# Side-chain choices in a minibinder for a DUF4178 protein

The target is a DUF4178 domain-containing protein from Betaproteobacteria.

Target sequence: MTAQIAEKMIYKGEELSLCDEPLHYYMETIGKDLKLQAPSTALWRGYVGTWTIEDGRLYLVKLKGFKETASGTKEIELGEIFPDYPDGVLAHWYTGELRCPMGGLLEYIHGGYESRYEMDLFLKIDKGVLLSERIVTNGHAEPNAPQGYRIGAMTTFGRK

Starting binder sequence: MSRKELMERFLYRALQQFKDKLSDEELKEMAKKIINAKSEEEVKRLIREFLKKYPTPGAFDFYYHALDFWRKSQ

Predicted structure:
Amino acid sequence: MTAQIAEKMIYKGEELSLCDEPLHYYMETIGKDLKLQAPSTALWRGYVGTWTIEDGRLYLVKLKGFKETASGTKEIELGEIFPDYPDGVLAHWYTGELRCPMGGLLEYIHGGYESRYEMDLFLKIDKGVLLSERIVTNGHAEPNAPQGYRIGAMTTFGRK
Amino acid sequence: MSRKELMERFLYRALQQFKDKLSDEELKEMAKKIINAKSEEEVKRLIREFLKKYPTPGAFDFYYHALDFWRKSQ
């Protein structure tokens, strides 16, 4: 199980990594088979979304997806998947808790979104509506630890 | 451009899924009618009546987006 490229969350003006897949639930409930192609083992879902919380609601505002064509892999955008809402898609289908890790890397784990960071922001969502937020402190990273979510990080941290 | 004007444009864009059933003028008029609703009760009624008259597979998506655009215009 390979570590996955995180999506992006814009929350209160901050760009965070989103270690959850809210669009997956759309595909399982409302959506149709998009036939997206994984461009690598680090992106099995075949897309990277950019999400925002605006006025207490969750929106998908950008998408980079990958589709197989006769001439090879083509990048597709939000408006090609959601032609009726190209400026942003309200995630009314999503209920759950979103995780956005923050701070320095504590432990690299080469699987899914399992790597640990100094803090996690959790956003509780009910049918696209933000209900609450909480921050969990997991520990203190080394002074030179990589900052922010990443995959393919070094197998050892810098010391200090 | 005002926030209300922007939300009306987003609503008009969402209404493009009905262009096979309505003229462009009718779509513009519906966008204006929805965005100018005076209460949440009125906007929900307008959207439901519209979707009853013009059924679509994406009715839930449209309902929630249209309601959201109206709310953000207030």

All structures and outcomes here come from computational prediction, and none has been confirmed by experiment.

## Helix 1 and the start of helix 4

Problem: What does F10->N, a small polar group replacing an aromatic ring, do in the binder's helix 1?

Solution: The modelled interaction gets weaker. F10 only grazes the target's D87, and the candidate cannot be placed reliably, so contacts do not explain the loss.

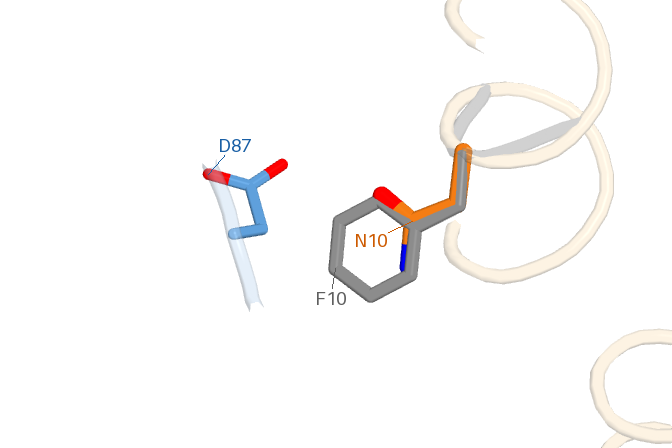
F10->N overlaid on the earlier pose near target D87, with the old side chain gray, the new one orange and the target residue blue. The close-ups each come from a single predicted structure, whose polar contacts are dashed; only those that persist from model to model count as bonds in the text.

Problem: In the binder's helix 4, how does the hydrophobic substitution D61->I fare?

Solution: The calculation disfavors it. D61 hydrogen-bonds to H92 in a target loop. The new pose is uncertain, but an isoleucine side chain cannot make that bond, which may account for the cost.

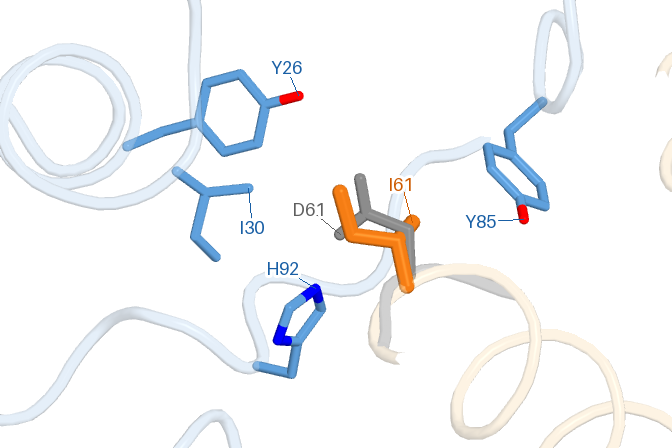
D61->I overlaid on the earlier pose, with target Y26, I30, Y85 and H92.

Problem: What about D61->Y, which offers a hydroxyl on a large ring?

Solution: This too is expected to be a weaker binder than the start. No dependable pose emerges. Tyrosine can hydrogen-bond, but its hydroxyl probably lies too far out to reproduce the aspartate's bond to target H92.

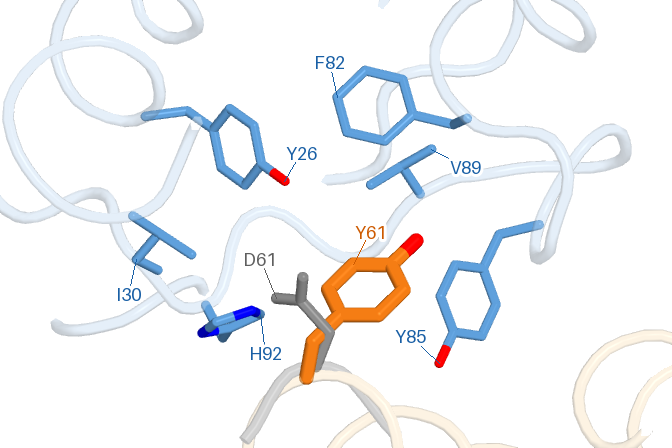
D61->Y overlaid on the earlier pose, among target residues including Y26, Y85 and H92.

Problem: R13->K keeps a positive charge on helix 1. Does the choice of side chain matter?

Solution: It does, and the modelled interaction weakens. R13 hydrogen-bonds to the backbone of target P83 and rests against target P86. The lysine candidate's geometry is unresolved, though arginine's broad, flat tip plausibly suits this loop better than a single amine.

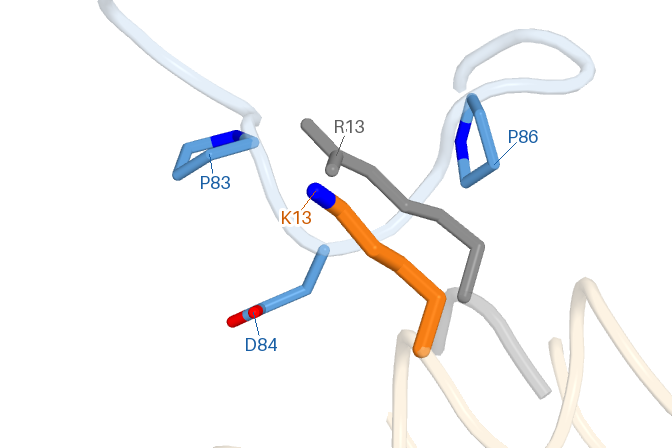
R13->K beside target P83, D84 and P86.

## Farther along helix 4

Problem: What follows from the reverse exchange near the binder's C-terminus, K72->R?

Solution: The modelled interaction gets much stronger, and this becomes the best design so far. K72 hardly reaches the target's D55 and Y59, whereas R72 forms a salt bridge with D55 and lies against Y59. Arginine's longer, flat-ended side chain apparently serves both the acid and the ring.

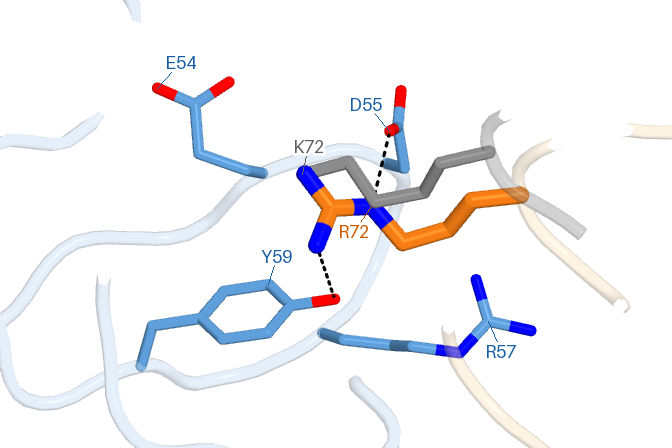
K72->R with target E54, D55, R57 and Y59.

Problem: With R72 carried forward, how does the larger ring of H65->W perform in the middle of helix 4?

Solution: It is strongly disfavored by the calculation. H65 nestles against target Y85 and L90 and hydrogen-bonds to the L90 backbone. The candidate has no trustworthy pose; tryptophan may simply be too large for a site where histidine both fits and bonds.

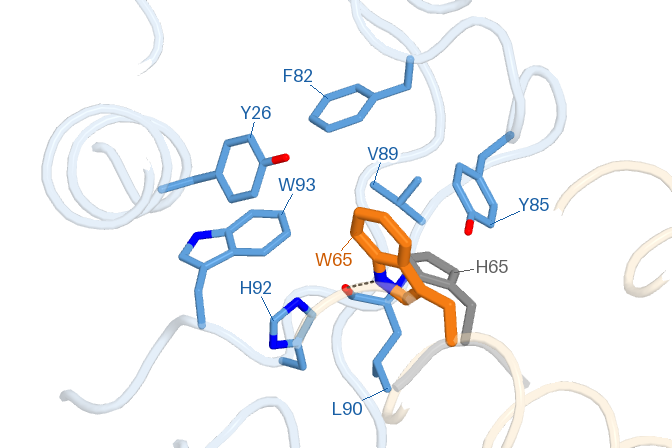
H65->W among target residues including Y85, V89, L90 and H92.

## Facing the target's long loop

Problem: Back on helix 1, what is the effect of F10->H?

Solution: Predicted binding is weaker than for the best design so far. In that design F10 leans on target D87, and H10 does the same, so the contacts leave the difference unexplained.

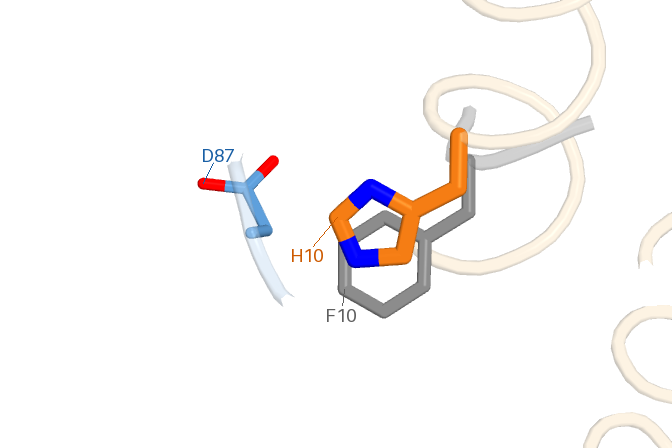
F10->H next to target D87.

Problem: And if the same position takes a positive charge, through F10->R?

Solution: The calculation favors it, and R10 joins R72 in the best design so far. Like phenylalanine, R10 sits against target D87, without a salt bridge to it. Elsewhere, binder R72 gains a salt bridge with target E54. A full positive charge may suit this acidic neighborhood, something asparagine and a mostly neutral histidine do not supply.

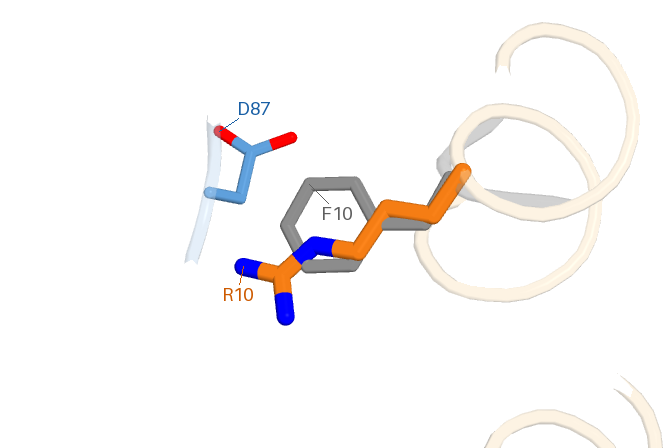
F10->R next to target D87.

Problem: How does this design respond to D61->S, which keeps that helix 4 position polar but shortens it?

Solution: It is expected to be a much weaker binder. D61 now hydrogen-bonds to both Y26 and H92 of the target and also presses against Y26. Serine merely brushes target Y85 and H92, and binder R71 ends up near the like-charged target R57. All three replacements suggest that the site needs the carboxylate's reach and hydrogen bonding.

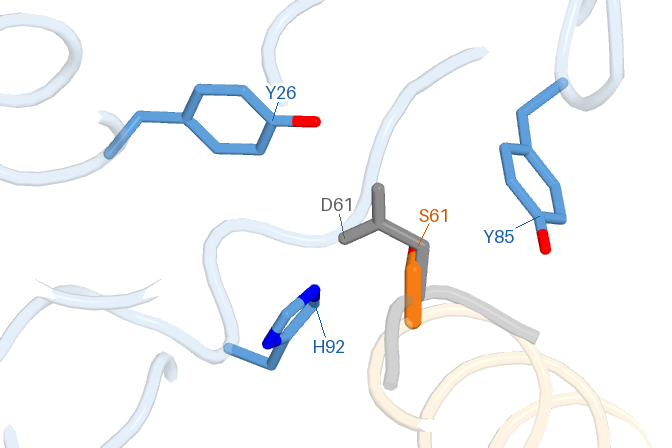
D61->S with target Y26, Y85 and H92.

Problem: What does extra hydrophobic bulk do on helix 1, as in A14->L?

Solution: The modelled interaction gets far weaker. Both side chains touch target Y85, but the surroundings shift. Binder R72 trades its packing against target Y59 for target R57, binder D61 meets Y85, and binder R10 gains a salt bridge with target E54. Leucine probably nudges the binder out of its preferred seating, which the new contacts do not repay.

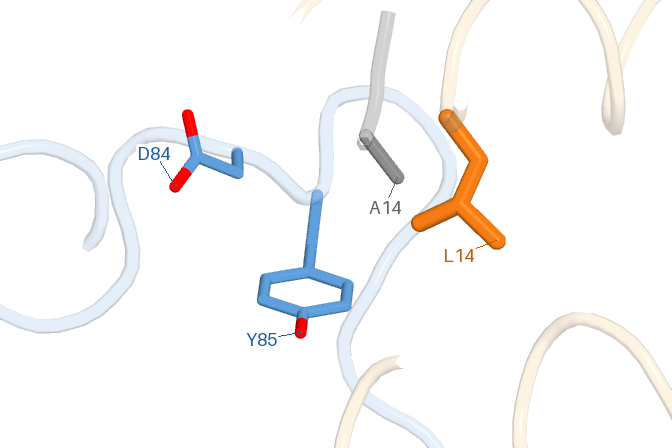
A14->L beside target D84 and Y85.

Problem: How does R10->W, bringing the largest aromatic side chain to helix 1, compare?

Solution: The calculation disfavors it, so R10 stays. Tryptophan lies against target D87 just as arginine does, and contacts alone give no reason. The result fits the idea that charge matters more than bulk here.

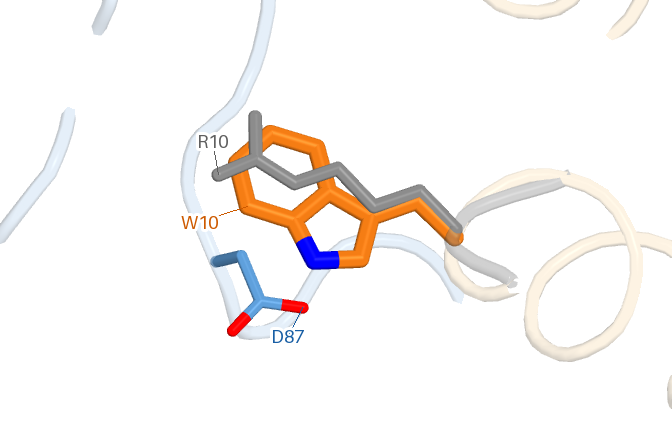
R10->W next to target D87.

## The target's strands and the neighboring loop

Problem: Late in helix 4, what comes of the shorter, neutral side chain in R72->N?

Solution: Predicted binding falls sharply. R72 forms salt bridges with target E54 and D55, and both hydrogen-bonds to and rests on target Y59. Asparagine hydrogen-bonds to target R57 and Y59 but gives up the salt bridges. Since lysine also trails arginine, the position seems to need charge and shape together.

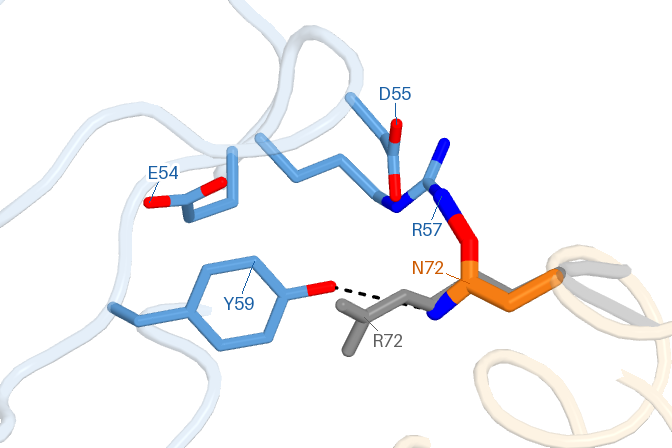
R72->N with target E54, D55, R57 and Y59.

Problem: On helix 1, what happens when Q17->F exchanges an amide for a ring?

Solution: The candidate is heavily disfavored in the calculation. Q17 sits against target D84, while the phenylalanine version cannot be positioned with confidence. A bulky nonpolar ring is likely a poor neighbor for that charged loop residue.

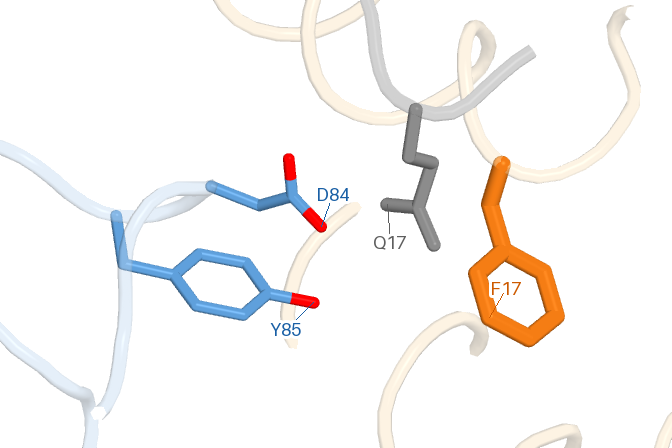
Q17->F beside target D84 and Y85.

Problem: R71->Q removes a positive charge from helix 4. Which way does the prediction move?

Solution: The modelled interaction gets stronger, and Q71 is carried forward with R10 and R72. R71 makes only glancing contact with target R57, which bears the same charge. Glutamine hydrogen-bonds to R57 instead, probably turning a mild repulsion into an attraction.

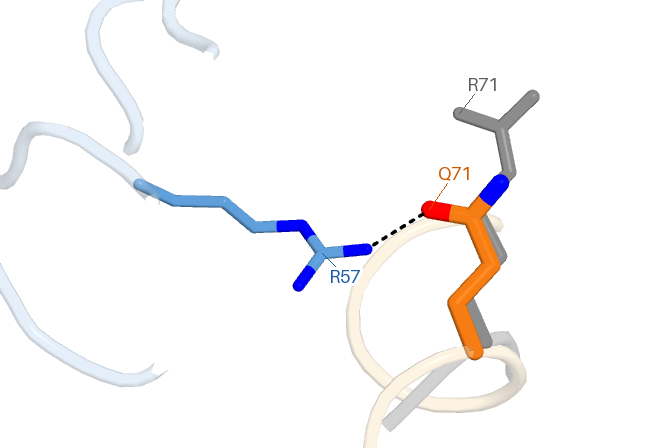
R71->Q facing target R57.

Problem: With Q71 in place, what does an aromatic ring do on helix 1 in A14->F?

Solution: A much weaker binder is expected. F14 touches target Y85 as alanine does, but the backbone hydrogen bond from binder F62 to Y85 disappears. Binder Q71 loses its bond to target R57, and binder D68 its packing against target Y59. As with leucine, binder R10 pairs with target E54 and binder R72 meets R57, again suggesting that bulk here displaces the binder.

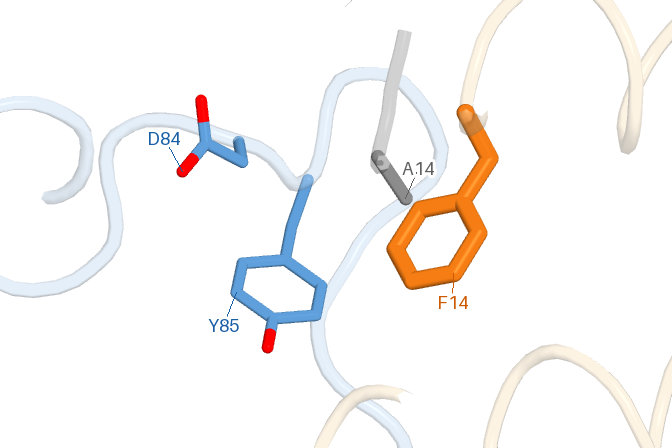
A14->F beside target D84 and Y85.

Problem: D68->E lengthens an acidic side chain of helix 4 by one carbon. What is the result?

Solution: The modelled interaction weakens greatly. Glutamate keeps the hydrogen bond to target Y59 and the packing against target Y59 and L90, but the salt bridge with target R57 gives way to simple contact. Binder R72 loses its salt bridge with target E54 and its packing against Y59, and binder R10 no longer rests on target D87. The extra length seems to upset the whole charged network.

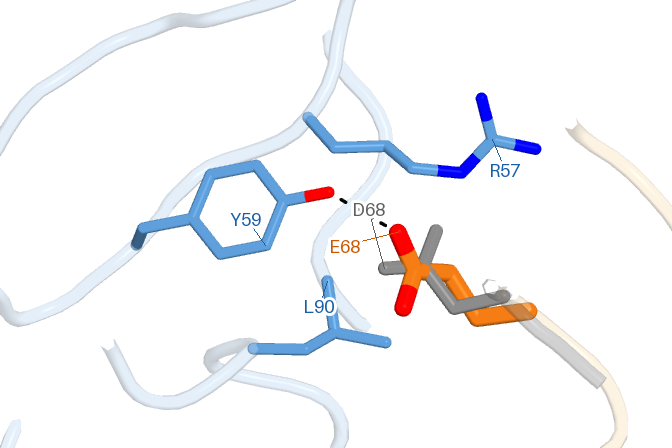
D68->E with target R57, Y59 and L90.

## The interface as a whole

The best design overall combines K72->R, F10->R and R71->Q. It is predicted to bind much more strongly than the start, and its interface is modelled with confidence.

Final binder sequence: MSRKELMERRLYRALQQFKDKLSDEELKEMAKKIINAKSEEEVKRLIREFLKKYPTPGAFDFYYHALDFWQRSQ

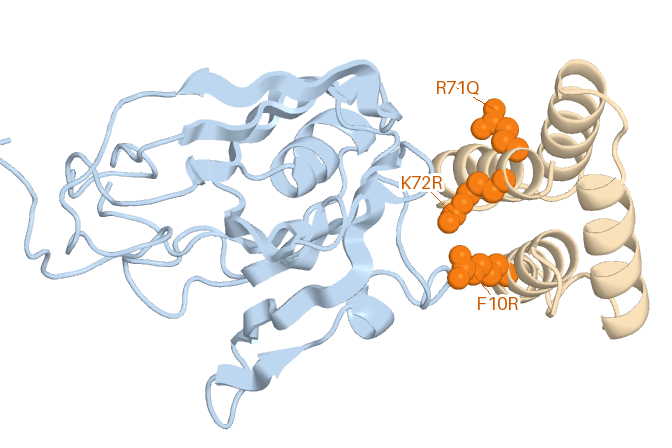
The final complex, with the target pale blue, the binder pale orange and the side chains that differ from the start as orange spheres.

On the binder's helix 4, the predictions favor close matching of charge and length. Arginine at 72 engages target E54, D55 and Y59, while aspartate at 68 and neutral glutamine at 71 partner target R57. Aspartate at 61 bonds to target Y26 and H92, and histidine at 65 fits against target Y85, V89 and L90.

On helix 1, they favor arginine at 10 and 13, with R13 forming a salt bridge to target D87 in the final model. Position 14 does best with a small alanine against target Y85, and position 17 with a polar glutamine beside target D84. Binder R3, F60, F62 and Y64 also contact the target, but no candidate tests them.

The calculations argue against added bulk at binder positions 14, 17 and 65, removing the acid at 61, and a positive charge facing target R57. They also caution against treating similar residues as interchangeable: lysine falls short of arginine at 13 and 72, as glutamate does of aspartate at 68.